# An antibody Fv against an acidic face of a bacterial nucleotide pyrophosphohydrolase

Carboxylates are costly to bury, and on this bacterial nucleotide pyrophosphohydrolase they lay right beside small hydrophobic side chains, along a helix and its neighboring loops. The problem for an antibody was to cover the nonpolar surface without stripping the charges of water and leaving them unpaired.

Target sequence: MRRELDALLAFHRAMNSYIAERPTARLPEDVAAVRLALLEEELQEYREALAAGDLATIADALTDLLYVLLGTFVSHGLQDVAEALFDEVHRSNMTKRGPDGQVLYREDGKVLKPPTYEPPDLRRVLAEGRSQP

Starting Fv: VH: EVQLQESGPSLVKPSQTLSLTCSVTGDSLSNPFWSWIRKFPGNKLEYMGYILLLGTTKYHPSLKSRISITRDTSKNQYYLQLNSVTTEDTATYYCASGILNVWGAGTTVTVSS VL: DIVLTQSPATLSVTPGDSVSLSCRASQSIDKSLHWYQQKSHESPRLLIKYASQLESGIPSRFSGSGSGTDFTLSINSVETEDFGMYFCQQRFDFPFTFGGGTKLEIK

Structure prediction before any mutation:
């Protein structure tokens, strides 16, 4: 994930797009509007690609969505903590397996949370990952 | 490369609806949102609102009851409607790209009886 | 609403002078402050974005600085083509707002 974030940093610098130097929740509202619009557009293109049933079009839509998502991490200044955030979310999701190894499902197929589920602690990850040169 | 041009009436009577069109030529895919801005006599600029690529809008609170910004992607056009105009709506109206690096030429609209 | 106060309202200079234009925000807008030039009978032209980033195609005699509430546009060695109106704009919080403008005129 670091290689891909470095590419997005380079792209944002080349295009004079917004980069936060540190993790930040509050973006300038025009920047936030841009990121939201781009994510919505790429999600819509994935929906259309599914309807078309063409694998190359699906791959393009997914790759564009990922590109915009990673650019949005860069806009929020999350590039240096993104891997740690992902690892913590992954750890948490893997605790959705019960103590006997069973996975419970909702009727629509969503994985349910057992009593042993441990939610992600993203505040801790952000605090530990805060960059001090 | 991207070019914007406003079109519409130069004179509108009070209480009528002002309708303007912004026609975009050149790179039609690159800009995630589009804006309408107006300049009053005396050089006061007001940001009226924007529309995102999928149609989400945001409007200046003082205009929220009277303004509508819409788009037609097949024509590459953006529209401004301002209802119930008064002489205080007399201004030069501009459309612009979302980051306001490209502006149309502007169209002067006078509201008068 | 975030109010942007520009000063001076009018600045009279001779070509070759260096000048600074001020824009003050009523609350912190971080670096979300943008500068425009508007000459008579023309549309506004973006000069500086995010307080200090020079827009492509703008002469290097223009520069911007500031963060938070106090911002400055500087023109090193004013040229005759630089006379006109200058506006600051914030896009940190909606509604986006403009300053009242500074007129740069020949002395």
């Amino acid at each position: 994930m670091r290689r891909e974030l470095d590419a997005l940093l380079a792209f944002h610098r080349a295009m004079n797009s917004y980069i936060a130097e540190r993790p930040t929740a509050r973006l300038p509202e025009d920047v936030a509007a841009v990121r939201l619009a781009l994510l919505e557009e790429e999600l819509q293109e994935y929906r259309e690609a599914l309807a078309a049933g063409d694998l190359a079009t699906i791959a393009d839509a997914l790759t564009d969505l990922l590109y915009v998502l990673l650019g949005t991490f860069v806009s929020h200044g999350l590039q240096d903590v993104a891997e740690a955030l992902f690892d913590e979310v992954h750890r948490s999701n893997m605790t959705k397996r019960g103590p006997d190894g069973q996975v419970l499902y909702r009727e629509d197929g969503k994985v349910l949370k057992p009593p042993t589920y441990e939610p992600p602690d993203l505040r801790r990850v952000l605090a530990e990952g805060r960059s001090q040169p | 490369e991207v070019q914007l041009q406003e079109s519409g009436p130069s004179l509108v009577k009070p209480s009528q609806t002002l309708s303007l069109t912004c026609s975009v030529t050149g790179d039609s895919l690159s800009n995630p949102f589009w804006s309408w801005i107006r300049k009053f006599p005396g050089n006061k600029l007001e940001y009226m609102g924007y529309i995102l690529l999928l149609g989400t809008t945001k409007y200046h609170p003082s205009l929220k009851s009277r303004i509508s910004i819409t788009r037609d992607t097949s024509k590459n056009q953006y529209y401004l409607q301002l209802n119930s105009v008064t002489t205080e709506d007399t201004a030069t109206y501009y459309c612009a790209s979302g980051i306001l690096n490209v502006w149309g030429a502007g169209t002067t609209v006078t509201v008068s009886s | 609403d975030i109010v942007l106060t520009q000063s001076p309202a009018t600045l009279s200079v001779t070509p070759g002078d260096s000048v600074s234009l001020s824009c003050r925000a009523s609350q912190s807008i971080d670096k979300s402050l943008h500068w425009y030039q508007q000459k008579s009978h023309e549309s506004p032209r973006l000069l500086i974005k995010y307080a200090s980033q020079l827009e492509s195609g703008i002469p290097s005699r223009f520069s911007g600085s500031g963060s938070g509430t106090d911002f400055t546009l500087s023109i090193n060695s004013v040229e005759t083509e630089d006379f006109g109106m200058y506006f600051c704009q914030q896009r940190f919080d909606f509604p986006f707002t403009f300053g009242g403008g500074t007129k740069l005129e020949i002395k």

All structures and changes in binding described here came from computation, not experiment. Antibody residues carry HC (heavy chain) or LC (light chain), and residues without a prefix belong to the target. Numbering is sequential along each chain and follows no antibody scheme. Each variant was compared with the baseline, the best design up to that point.

## LC CDR3 and the CDR2 loops

The first variant, LC Phe94Leu, changed a CDR3 residue whose backbone hydrogen-bonded to Glu29. Predicted stability was essentially unchanged, and the baseline stayed. The leucine lay against Glu29 without that bond, and the salt bridge from HC Lys58 to Glu29 disappeared. New contacts, including a hydrogen bond from LC Tyr50 to Asp30, may have compensated.

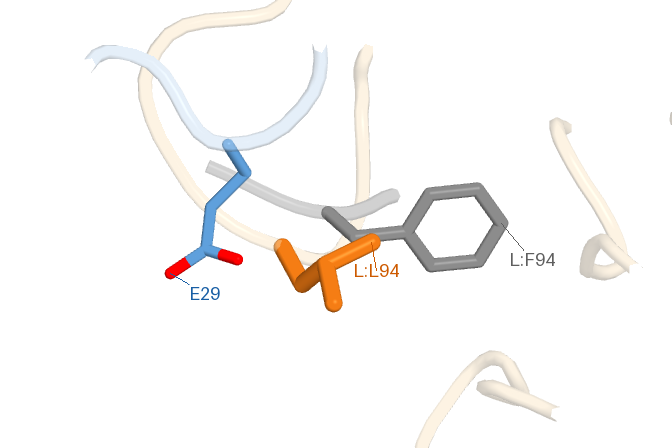
LC Phe94Leu beside Glu29, with the old side chain gray, the new one orange and target residues blue. Here and below, any dashes link polar atoms that lie close in one sampled model; the text goes by what most predictions agree on, which may be fewer bonds.

LC Phe94Pro replaced the same Glu29 partner and was predicted to destabilize the complex. The Fv could no longer be placed reliably. Proline lacks an amide hydrogen, but since leucine had managed without the backbone bond, the ring's constraint on loop shape was perhaps the greater problem.

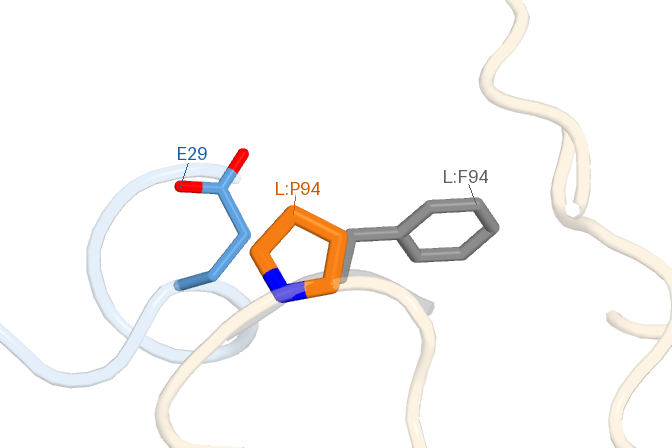
LC Phe94Pro and Glu29.

HC Tyr50Val/LC Gln53Ser shortened side chains that only grazed Ala33 and Asn16, respectively. The predicted destabilization was large, and no dependable binding mode emerged. Such marginal contacts did not explain it, although the tyrosine may have supported neighboring loops.

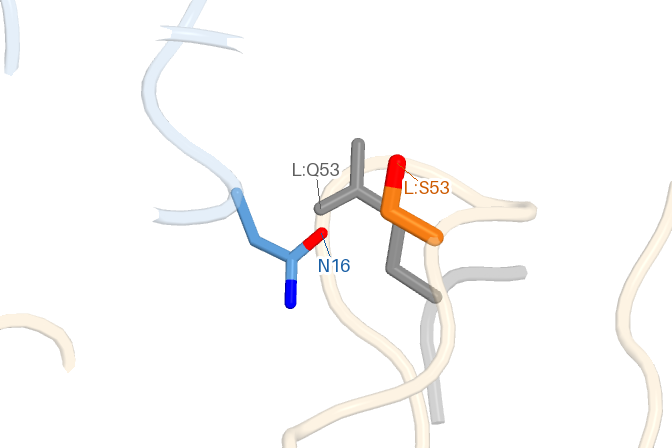
LC Gln53Ser and Asn16.

In HC CDR2, HC Leu54Asn replaced a leucine resting against Glu40. This was predicted to stabilize the complex and became the baseline. The asparagine hydrogen-bonded to Glu40 and contacted Ala37, while HC Leu52 reached Ala33 and LC Phe96 reached Glu29. An amide probably suited the carboxylate better than a hydrocarbon that could only shield it from water.

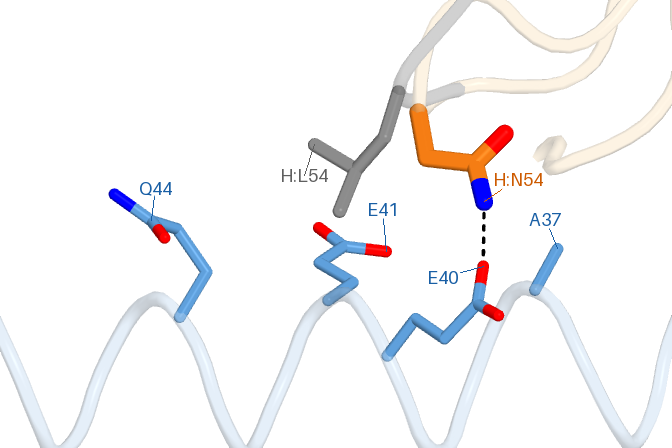
HC Leu54Asn with Ala37, Glu40, Glu41 and Gln44.

## The CDR1 loops and their neighbors

LC Asp30Trp put a large ring where the aspartate had just brushed Tyr18. It was predicted to destabilize the complex severely, leaving the Fv's position uncertain. The indole may not have fitted, or the aspartate may have helped shape its loop.

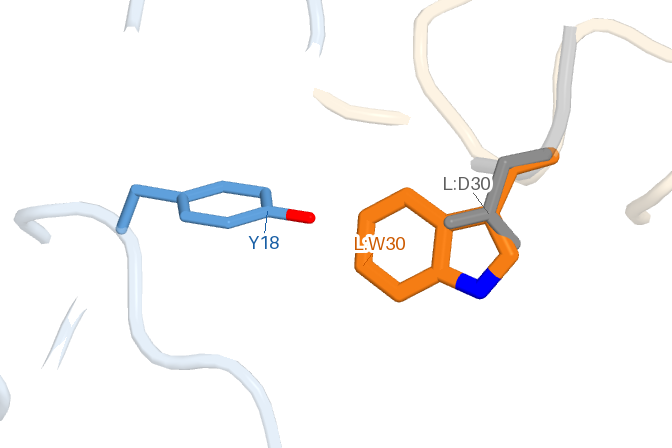
LC Asp30Trp near Tyr18.

HC Pro32Val/Asn54Tyr/Lys58Asn altered the proline lying on Val34 and Leu38, the new Glu40 partner, and the lysine paired with Glu29. Together they were predicted to destabilize the complex. The valine shifted to Ala37 and Leu38, the tyrosine spread over Glu40, Glu41 and Gln44 without the hydrogen bond, and HC Asn58 hardly reached Glu29. Losing polar partners for the glutamates was a plausible cause, though no substitution was isolated.

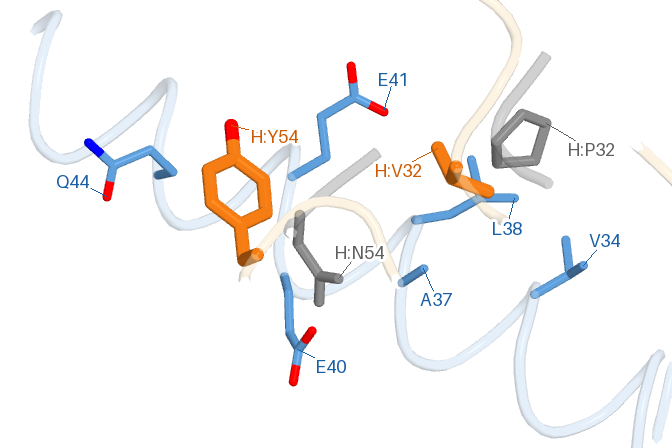
HC Asn54Tyr and HC Pro32Val with Val34, Ala37, Leu38, Glu40, Glu41 and Gln44.

## The loop and helix around Asp30

LC Arg91Pro/Phe92Leu/Phe94Asn rewrote much of CDR3. All three original residues hydrogen-bonded to Glu29 through their backbones, LC Arg91 also formed a salt bridge with Asp30, and LC Phe92 covered Arg26 and Pro28. A large destabilization was predicted, with no well-defined complex. The combination probably removed the charge pair and distorted the backbone at once.

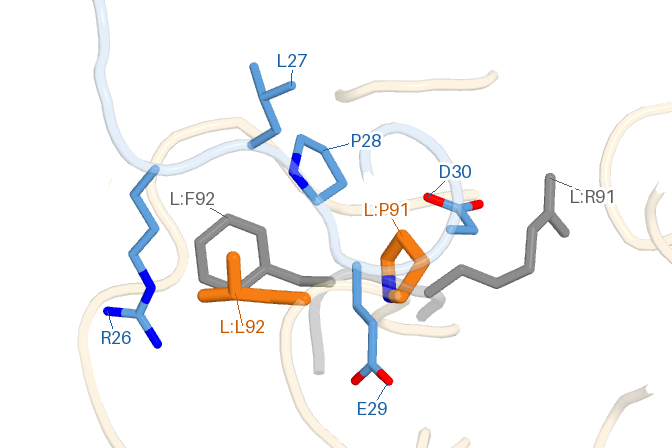
LC Phe92Leu and LC Arg91Pro beside the target stretch from Arg26 to Asp30.

HC Phe33Asp exchanged the CDR1 ring lying over Asp30 and Val34 for a carboxylate. This alone was predicted to destabilize the complex strongly, and the Fv found no consistent placement. The likely penalty was twofold: Val34 lost its cover, and Asp30 faced a like charge.

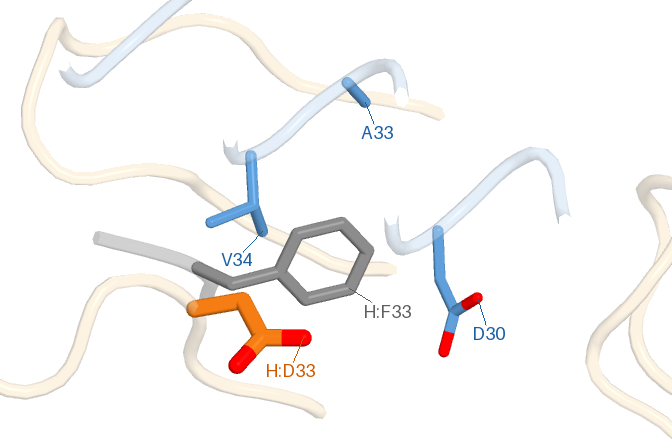
HC Phe33Asp with Asp30, Ala33 and Val34.

HC Phe33Ile/Asn54Tyr revisited that ring along with the amide bonded to Glu40. The prediction was a less stable complex. Isoleucine kept Val34 but lost Asp30, and tyrosine again lay across Glu40, Glu41 and Gln44 without a hydrogen bond. Either could have been responsible, although both variants carrying HC Tyr54 had now fallen short.

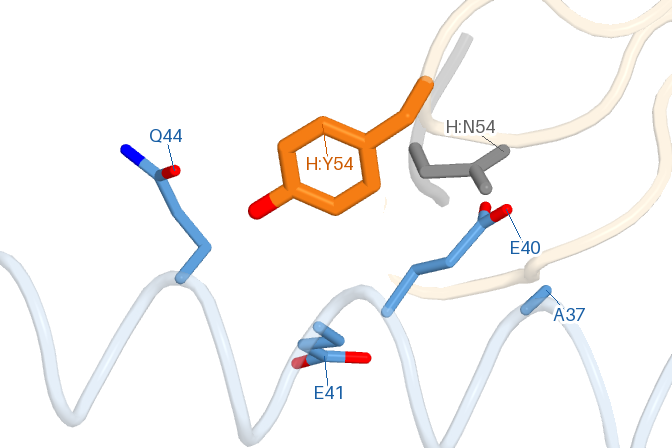
HC Asn54Tyr with Ala37, Glu40, Glu41 and Gln44.

LC Phe92Trp enlarged the ring that sat on Arg26 and Pro28. It was predicted to stabilize the complex and was carried forward. Tryptophan retained those contacts and the backbone bonds to Arg26 and Glu29, and added Leu27. The broader ring apparently covered more of the loop without disturbing the backbone pairing.

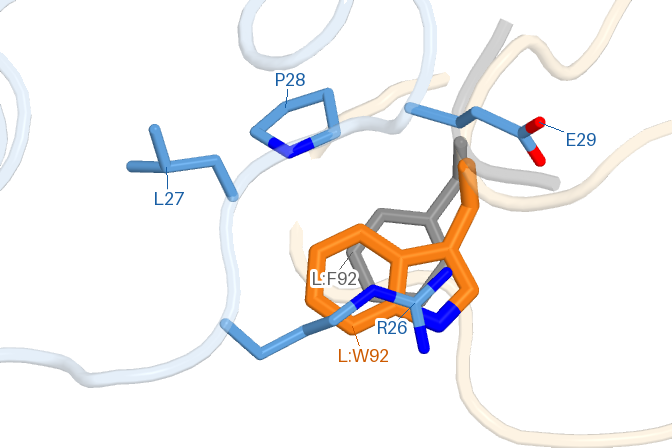
LC Phe92Trp against Arg26, Leu27, Pro28 and Glu29.

LC Ser32Arg/Arg91Leu/Asp93Glu changed the serine against Pro28, the arginine paired with Asp30, and the aspartate that paired with Arg26 while sitting near Glu29. The complex was predicted to be greatly destabilized, and its geometry was too uncertain to interpret. Loss of Asp30's counter-charge and crowding at Pro28 were both reasonable suspects.

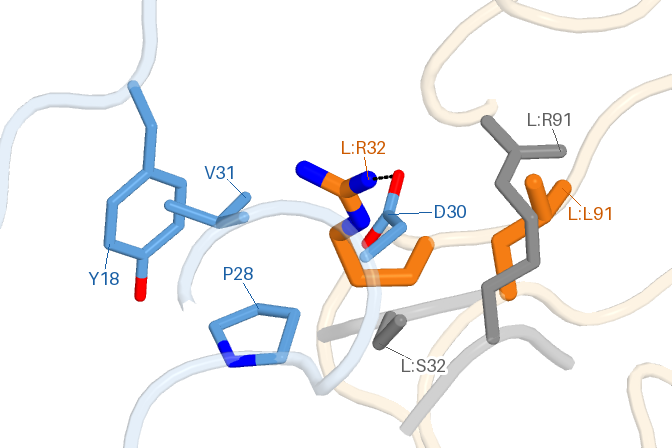
LC Ser32Arg and LC Arg91Leu with Tyr18, Pro28, Asp30 and Val31.

## The rim and the adjoining helix surface

The variant combining HC Leu53Tyr with LC Asp30Ser/Phe96Ile changed a leucine on Glu41, the aspartate skimming Tyr18, and a ring against Glu29 and Asp30. Here too the predicted destabilization was large. None of the new side chains held a persistent target contact, HC Leu52 left Ala37, and LC Phe94 lost its backbone bond to Glu29. The cost could not be assigned to any one substitution.

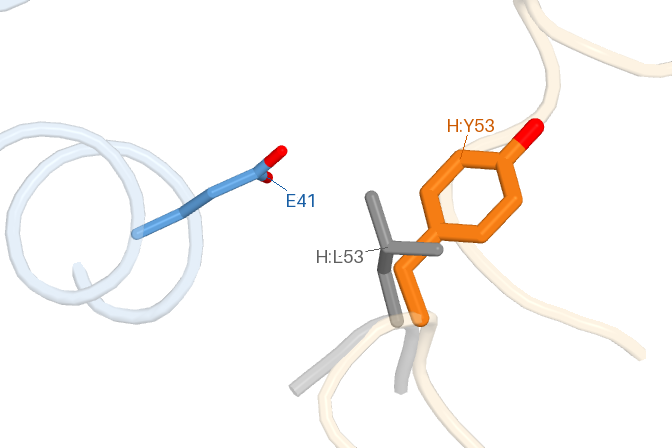
HC Leu53Tyr and Glu41.

HC Leu53Ser was then combined with LC Lys31Arg/Lys49Arg, replacing the leucine on Glu41, a lysine at the fringe of Glu21, and a framework lysine against Asn16. The set was predicted to stabilize the complex and became the baseline. The serine hydrogen-bonded to Glu41. LC Arg31 formed a salt bridge with Glu21 and bonded to the Ile19 backbone, while LC Arg49 bonded to the Asn16 backbone. Unchanged LC Gln53 also gained hydrogen bonds to Asn16. Better-placed donors probably explained the gain, with the credit belonging to the set.

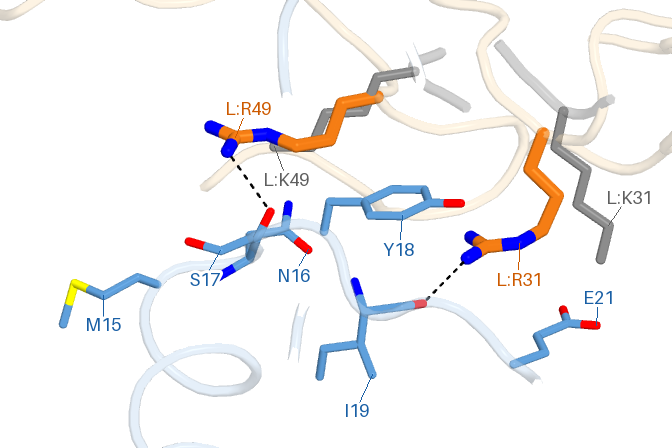
LC Lys49Arg and LC Lys31Arg with target residues Met15 through Ile19 and Glu21.

HC Ile99Val/LC Tyr50Leu trimmed a CDR3 residue that scarcely met Asp30 and a ring touching Tyr18 and Val31. No appreciable change in stability was predicted, so the baseline stood. The valine made no lasting contact, the leucine kept only Tyr18, and LC Gln53 let go of Asn16. These contacts seemed to contribute little, unless something else offset their loss.

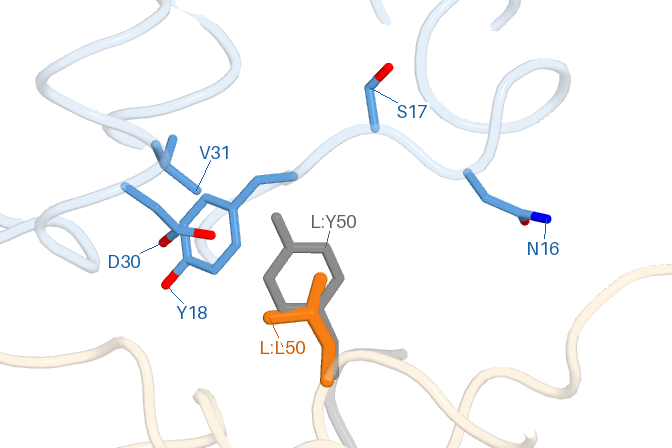
LC Tyr50Leu with Asn16, Ser17, Tyr18, Asp30 and Val31.

LC Ser32Gln lengthened the small residue against Pro28. It was predicted to destabilize the complex sharply, and no reliable arrangement remained. Together with the earlier variant containing arginine here, this suggested a space too tight for a long side chain.

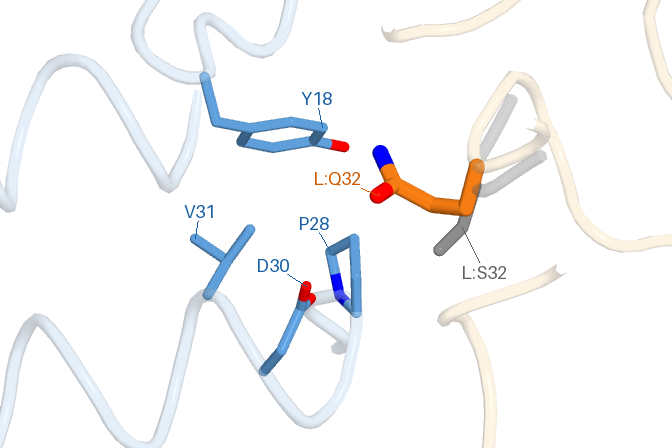
LC Ser32Gln with Tyr18, Pro28, Asp30 and Val31.

HC Pro32Val/Ile99Phe changed the proline on Val34 and Leu38 and the isoleucine at the edge of Asp30. The pair was predicted to stabilize the complex and was kept. Valine preserved the proline's contacts, while phenylalanine extended over Asp30, Val31 and Val34. LC Gln53 gave up part of its hold on Asn16. Fuller burial of the helix by the ring was a plausible explanation, but neither substitution was tested alone.

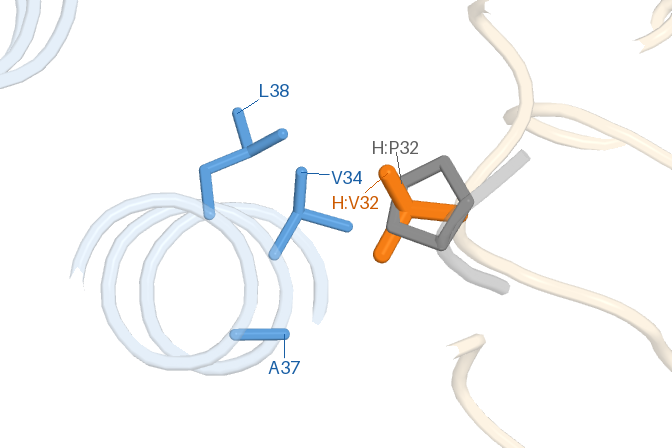
HC Pro32Val with Val34, Ala37 and Leu38.

## What the site favored

That variant was the best overall, carrying HC Pro32Val/Leu53Ser/Leu54Asn/Ile99Phe and LC Lys31Arg/Lys49Arg/Phe92Trp. It was predicted to form a far more stable complex than the starting Fv, although confidence in the modelled interface was only moderate.

Final Fv: VH: EVQLQESGPSLVKPSQTLSLTCSVTGDSLSNVFWSWIRKFPGNKLEYMGYILSNGTTKYHPSLKSRISITRDTSKNQYYLQLNSVTTEDTATYYCASGFLNVWGAGTTVTVSS VL: DIVLTQSPATLSVTPGDSVSLSCRASQSIDRSLHWYQQKSHESPRLLIRYASQLESGIPSRFSGSGSGTDFTLSINSVETEDFGMYFCQQRWDFPFTFGGGTKLEIK

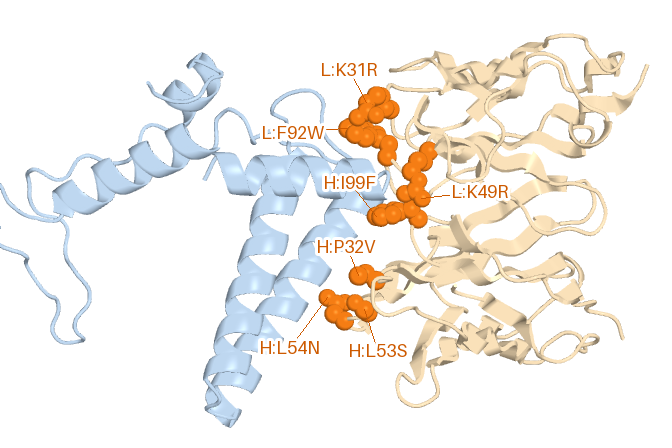
The final complex, with the target pale blue, the Fv pale orange and side chains that differ from the start as orange spheres.

The predictions favored a center built on LC CDR3, with its backbone bonded to Glu29, LC Arg91 paired with Asp30, LC Asp93 paired with Arg26, and a broad aromatic at LC 92 covering Arg26 through Pro28. Beside it, the preferred designs covered the nonpolar helix surface with phenylalanines at HC 33 and HC 99, supported by HC Val32 and HC Leu52.

At the rim, the predictions favored hydrogen-bond donors and positive charge: asparagine at HC 54 for Glu40, lysine at HC 58 for Glu29 and, as a group, serine at HC 53 and arginines at LC 31 and LC 49 for Glu41, Glu21 and the nearby backbone.

They disfavored a carboxylate at HC 33, a long side chain at LC 32, tryptophan at LC 30 and proline at LC 94, as well as combinations that removed LC Arg91 or placed tyrosine at HC 54. Added bulk was favored where there appeared to be open nonpolar surface to cover, while the outlying glutamates were better served by polar partners.